# Mutating a minibinder against ribonuclease VapC

The target was ribonuclease VapC from Methylobacteriaceae.

Target sequence: MPSDAVPVAGRVFVDTNVFLYARDDRFPEKQAMARHWLEVLADRGLIVVSPQVLGELHAVILRGRLPIDPEDAQQTTLPLEEWSEGATDLALVGDAWSLWEQTRFQWWDCVILGSAIRAGCRFLLSEDYQHGREVEGMTIVNPFRALPESIFANS

Starting binder: MTGEELKEELRRLQLEFLASLPSGDSAAARRLLDFIDRLSDEDRRAFAEAAARDGEFARLMYYVGFRFWLRSNARSIFSLLYDVHQEIKRRR

Backbone model:
Amino acid sequence: MPSDAVPVAGRVFVDTNVFLYARDDRFPEKQAMARHWLEVLADRGLIVVSPQVLGELHAVILRGRLPIDPEDAQQTTLPLEEWSEGATDLALVGDAWSLWEQTRFQWWDCVILGSAIRAGCRFLLSEDYQHGREVEGMTIVNPFRALPESIFANS
Amino acid sequence: MTGEELKEELRRLQLEFLASLPSGDSAAARRLLDFIDRLSDEDRRAFAEAAARDGEFARLMYYVGFRFWLRSNARSIFSLLYDVHQEIKRRR
């Protein structure tokens, strides 16, 4: 008898820019897609971020780049803290160097890759890298080139 | 109202808000925010103490806060969540 159980999708590391697009009224189509991805992933408990993602988001708010009062930056990002994993330690710095050698991405992008891989994420959700590229068993997914269903379709 | 009574009323309002999300009806969100806006400073302190003792309730607040984060900057819900967060830290 075939199983009715829905396969557990791998966890998804979410890059800072996805959160930024979710709040960016200048790009309504990307905003809607980012929000849809985030809603689907949050409902399934699949979102992972890192202290670097939170720090980057805080920096954008503090520079006045979102419609969020800088004095509210800390309190408005508290909902995201529950998904943060890991620390930026020397082991991660070492991992980032190895990833730079493999990819030649910019340094802080390699730190993001390292954080996602260390957390065991199956997917990295980001516009900035090569959609579909695999790095150490993790697949990069562009949220504006694929729907959330694409990461659940093949168990 | 006691902190526990405030917590249980807010639980109900938060669950109503989440249940309203598929329909897009904004009435539940407004009721939740109006309740928060009416809390006195004394109510907020009593609520934060009660909420900080209840991990399941605190997790509900973080999730509801995220759903507001996606669509608006409803300052009162984030401010209330911040009070709970600070109380959790104090109790460690």

All structures and binding effects here came from computation rather than measurement.

## W69E/L81F

W69E/L81F was expected to hurt badly. The binder's W69, on helix 4, had rested against target F19, R23 and T76, and its L81, on helix 5, against target L78 and P79. The mutant could not be placed reliably. Putting a charge on a largely nonpolar patch was a plausible cause, though L81F may have contributed.

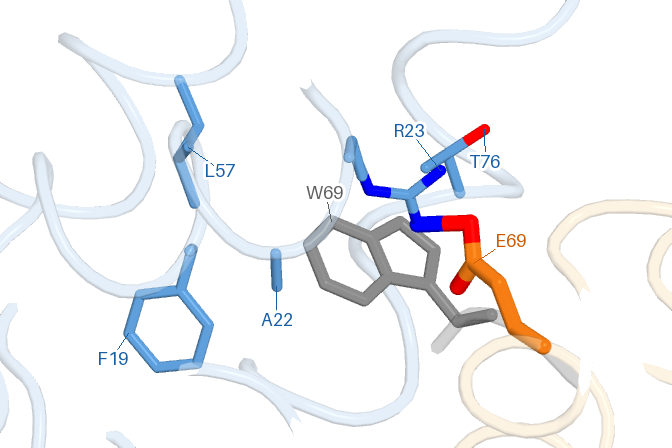
W69E near target F19, R23 and T76, with the old side chain gray, the new one orange and target residues blue. These views use one predicted model apiece and draw its polar contacts as dashes; the text goes by what most predictions agree on, which may be fewer bonds.

## Y62M/F66V/S72Y

This mutant gave a predicted loss. On binder helix 4, M62 kept the tyrosine's contacts with target L78 and E82, while Y72 in the following loop added a backbone hydrogen bond to target R23. Binder F66 had filled a hydrophobic pocket of target F19, L38, A42, L80 and W83. Valine reached only P79 and W83, probably leaving it underfilled.

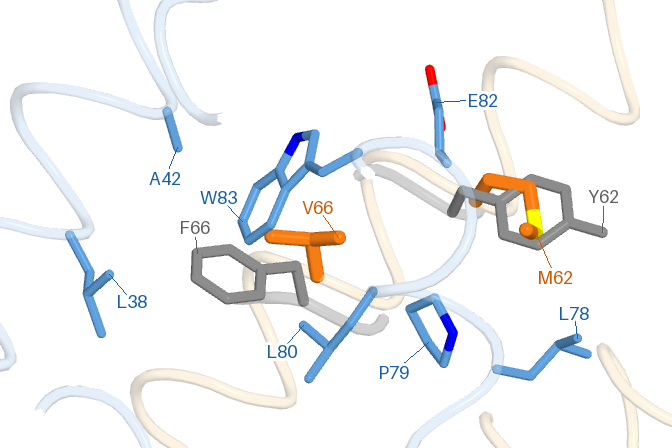
F66V and Y62M beside target L38, A42, P79, E82 and W83.

## R30D/D41P/W69F

R30D/D41P/W69F was expected to help and became the parent sequence. Binder F69 kept the backbone hydrogen bond to target R23 and lay against R23, T76 and L80, although tryptophan's hydrogen bond to the T76 backbone disappeared. Binder F66 also reached target I47. The smaller ring may have fitted better, but the other mutations, neither in steady contact with the target, could have acted through the fold.

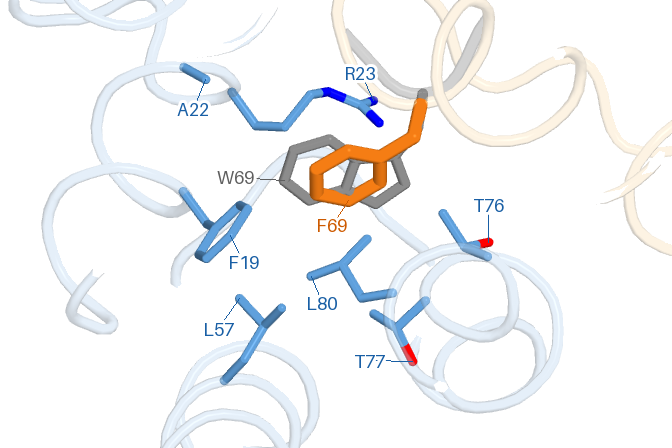
W69F among target F19, R23, T76 and L80.

## R71L/L81D

A large predicted loss followed R71L/L81D. Binder position 71, on helix 4, gave up its salt bridge to target E39 and only grazed R35. Binder D81 lost leucine's packing against target L78 and P79, and neighboring Y82 lost L78 too. Aspartate was probably a poor match for that nonpolar surface.

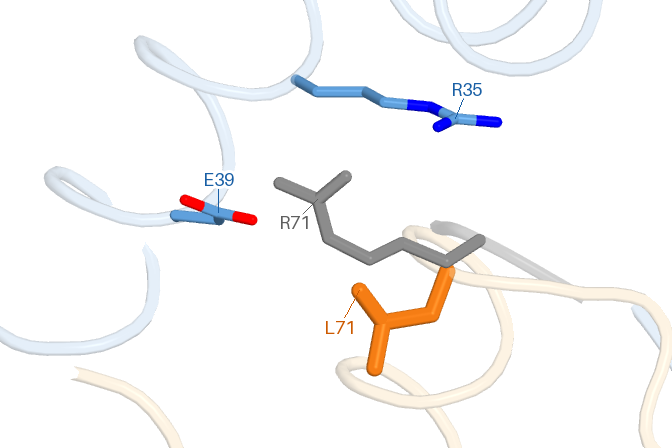
R71L beside target R35 and E39.

## Y62K/R67Y/F78Y

Together, these mutations were expected to hurt considerably. Binder K62 gained a salt bridge to target E82 and shifted from L78 to P79. Binder Y67, on helix 4, traded arginine's salt bridge with target E39 for a hydrogen bond to its backbone, while Y78 on helix 5 still met target Q75 and T76. The lost bridge may have mattered, but the contacts did not readily explain so large a drop.

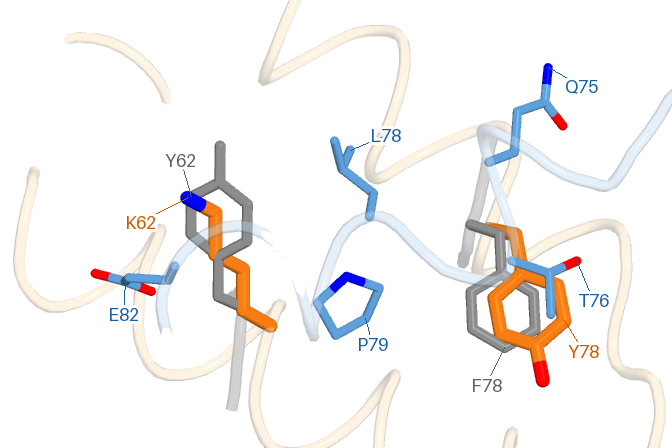
Y62K and F78Y near target Q75, T76, P79 and E82.

## R71Y/A74P/D83E

R71Y/A74P/D83E brought a predicted gain and was carried forward. Binder R71 had paired with target E39 but also sat near the like-charged R35. Tyrosine packed against R35 and hydrogen-bonded to E39, plausibly satisfying both without repulsion. Binder P74 and E83 made no lasting target contact, though proline may have stiffened the loop, where S72 gained a backbone hydrogen bond to target R23 and N73 met target T76.

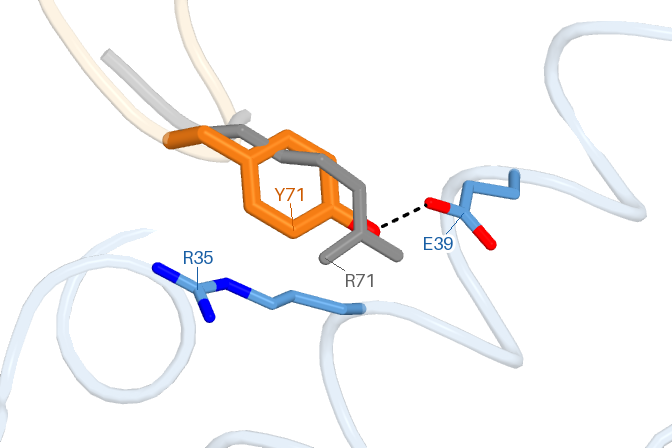
R71Y alongside target R35 and E39.

## D43E/Y63R/Y71S

The predicted loss from D43E/Y63R/Y71S was large. Binder R63, on helix 4, formed a salt bridge with target D43 but dropped tyrosine's packing on A42. Binder S71 lost the hydrogen bond to target E39 and only skimmed R35, while the binder's own position 43 stayed out of contact. Even with binder R67 also pairing with target D43, charge apparently could not replace the two rings.

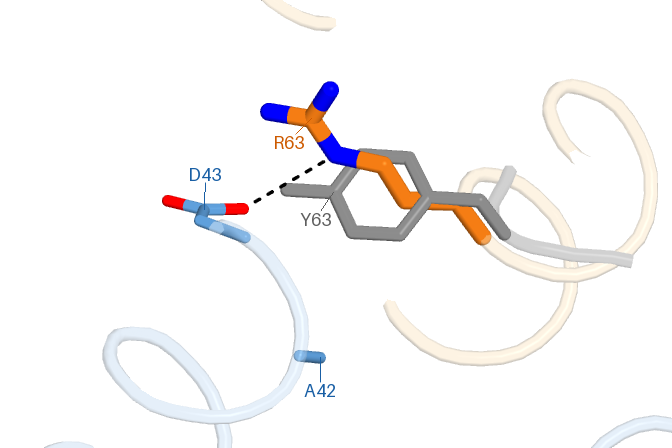
Y63R next to target A42 and D43.

## Y62N/I77Y

Y62N/I77Y was expected to help, so it became the parent sequence. Binder Y62 had leaned on target L78, P79 and E82. Asparagine kept P79 and hydrogen-bonded to E82, suggesting that a small polar group sufficed here, although binder F66 lost touch with target P79. Y77, on binder helix 5, made no steady target contact, but an indirect contribution remained possible.

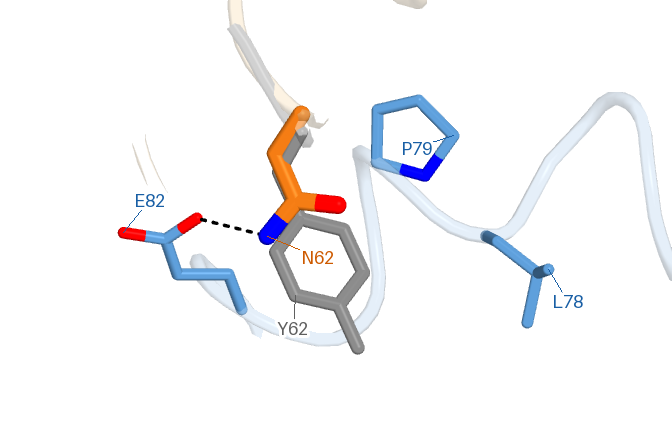
Y62N beside target L78, P79 and E82.

## F66Y/R75K/L81K

This combination was expected to hurt severely. Binder Y66 hydrogen-bonded to the backbone of target L38 but lost F19 and I47, so the pocket seemed to accommodate its hydroxyl poorly. On binder helix 5, K75 preserved the salt bridges to target D69 and D72, whereas K81 kept target P79 and let go of L78.

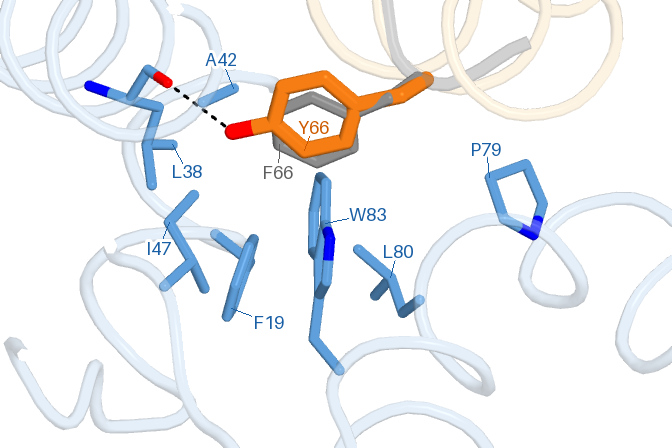
F66Y among target F19, L38, I47 and W83.

## F66E/Y71F/F78L

F66E/Y71F/F78L produced a steep predicted loss, with no dependable binding arrangement. Burying the binder's glutamate in the hydrophobic pocket would probably have been costly. The mutant also removed the hydroxyl that bonded to target E39 and the ring that covered target Q75, T76 and P79, so the blame could not be divided.

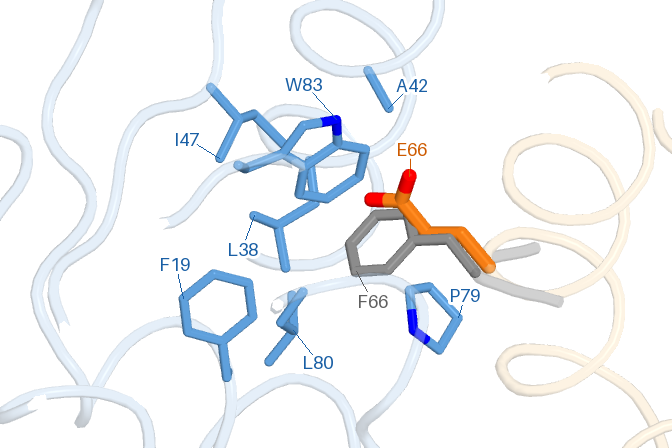
F66E laid onto the parent sequence's pose, near target F19, L38, L80 and W83.

## S79A/Y82E

S79A/Y82E was expected to hurt. On binder helix 5, position 79 only brushed target Q75 before and after. Binder E82 retained tyrosine's contacts with target Q75 and L78 and added a hydrogen bond to Q75. The contacts gave no clear explanation, though a carboxylate may have suited L78 less than a ring did.

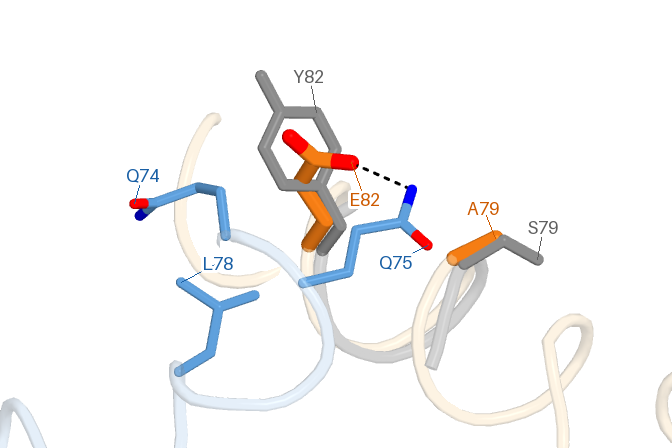
Y82E and S79A near target Q74, Q75 and L78.

## R59L/F66Y/L70A

Here the predicted loss was large, and no reliable complex emerged. On binder helix 4, R59 had touched target E82, and L70 had packed against target L38 and E39. Shortening L70 while adding a hydroxyl at binder position 66 may have disrupted adjoining parts of the hydrophobic contact.

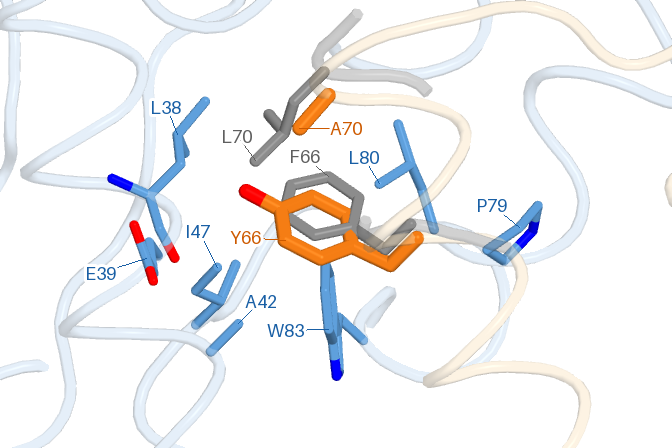
F66Y and L70A near target L38, E39, A42 and W83.

## F66H/F69L

F66H/F69L was expected to hurt a great deal. The binder's smaller, more polar H66 held target L38, A42 and W83 but lost F19, I47 and L80. Binder L69 kept target T76 and the backbone bond to R23, but exchanged F19 for L80. Neither position now reached target F19, a likely cost.

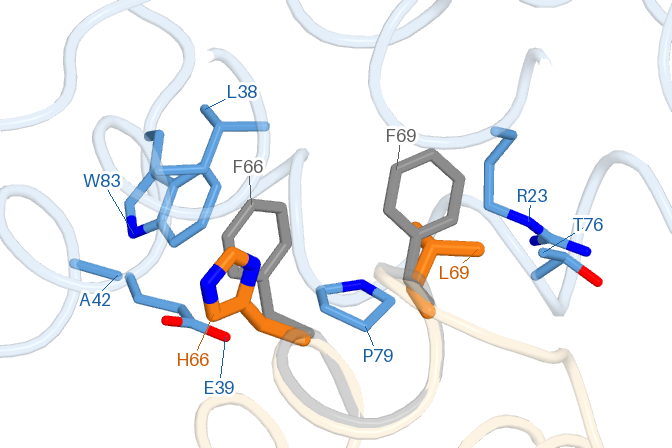
F66H and F69L near target R23, L38, T76 and W83.

## F66V/R75E/L81Y

These mutations led to a heavy predicted loss. Binder V66 again reached only target P79 and W83. Binder E75 replaced the salt bridges to target D69 and D72 with a like charge beside D72, while Y81 preserved contact with target L78 and P79. An underfilled pocket and charge repulsion were both plausible causes.

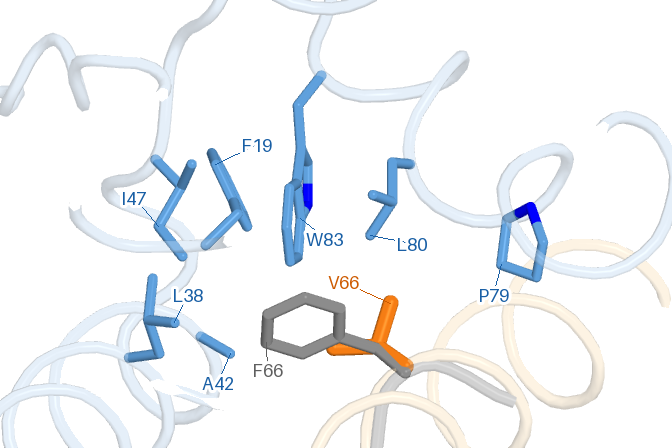
F66V among target F19, L38, P79 and W83.

## L70R/S72F/N73Y

L70R/S72F/N73Y was expected to hurt substantially. Binder R70 formed a salt bridge with target E39 but lost leucine's packing and its backbone bond to R35. In the binder loop, F72 touched target P67 instead of bonding to R23, and Y73 stayed on target I68 and T76. Binder F69 also lost target F19 and R23, suggesting that this stretch had shifted.

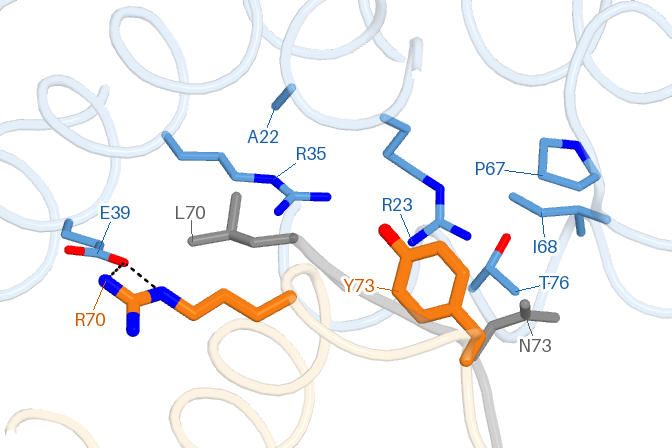
N73Y and L70R near target R35, E39, I68 and T76.

## L70E/F78M

A major predicted loss came with L70E/F78M. Binder E70 kept the backbone bond to target R35 but no longer packed on L38 or E39, and its charge was probably unwelcome near E39. Binder M78 retained only target Q75, leaving T76 and P79. Binder Y71 also lost its hydrogen bond to target E39.

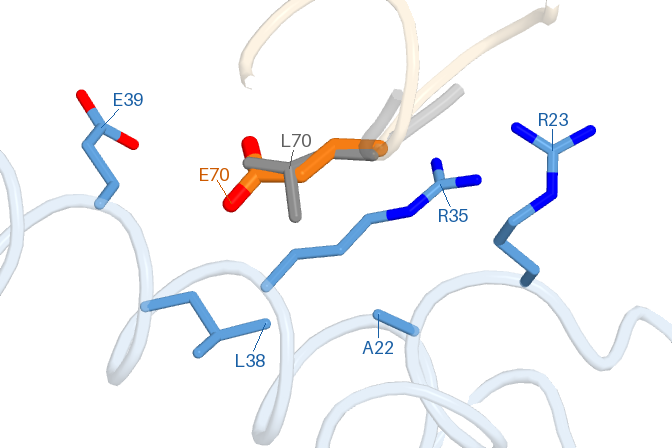
L70E beside target R35, L38 and E39.

## Y71T/H85Y

Y71T/H85Y was expected to hurt. Binder T71 still touched target R35 but seemed too short to bond with E39. On binder helix 5, Y85 kept histidine's contact with target L78 and added a hydrogen bond to target E81. That apparently did not compensate, particularly as binder F69 also lost target F19.

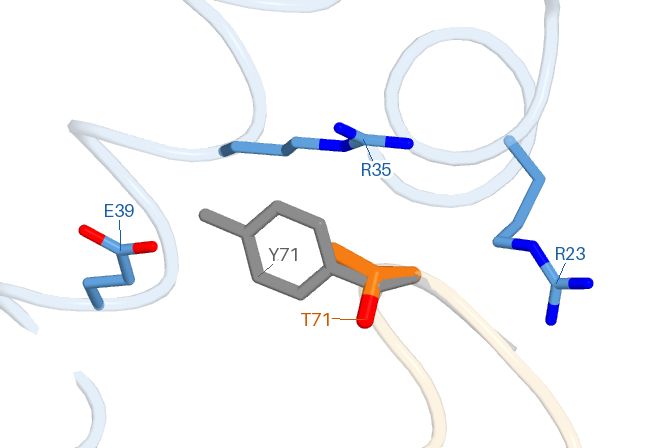
Y71T near target R23, R35 and E39.

## F66Y/N73Q/F78L

The outcome of F66Y/N73Q/F78L was a large predicted loss. Binder Y66 again bonded to the target's L38 backbone and lost F19 and I47. Binder Q73 gained hydrogen bonds to target D72 and T76, but L78 on the binder hardly reached target Q75 and T76. Lost packing probably outweighed the added polar contacts.

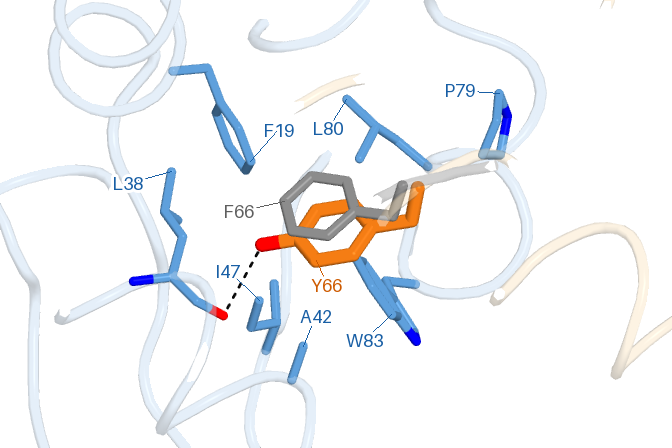
F66Y beside target F19, L38, A42 and I47.

## What the predictions favored against VapC

The best design carried R30D/D41P/Y62N/W69F/R71Y/A74P/I77Y/D83E. It was a large predicted gain over the start, with a confidently modelled interface.

Final binder: MTGEELKEELRRLQLEFLASLPSGDSAAADRLLDFIDRLSPEDRRAFAEAAARDGEFARLMNYVGFRFFLYSNPRSYFSLLYEVHQEIKRRR

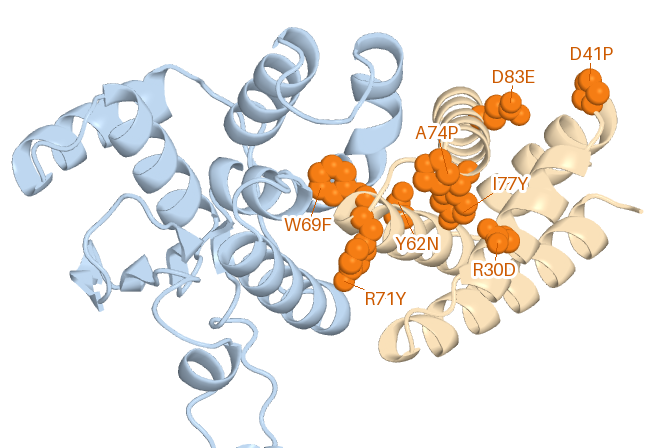
The final complex, with the target pale blue, the binder pale orange and side chains that differ from the start as orange spheres.

Mutations always came in groups, so each preference was an inference. The predictions favored a hydrophobic center on binder helix 4: F66 in the pocket of target F19, L38, A42, I47, L80 and W83, F69 against target F19 and T76, and L70 against target L38. Every mutant replacing F66 or L70 was expected to hurt.

Around that center, they favored binder Y71 spanning target R35 and E39, Y63 at target A42 and D43, and a small polar N62 at target E82. Positive charges at binder 67 and 75 complemented target E39 and D69/D72, respectively. On helix 5, binder F78, L81 and Y82 supplied nonpolar cover for target Q75, T76, L78 and P79.

The predictions argued against charged or polar groups in the hydrophobic center, charges at binder 81 or 82, an acid at 75, short side chains at 71, and giving up close packing for an extra hydrogen bond or salt bridge.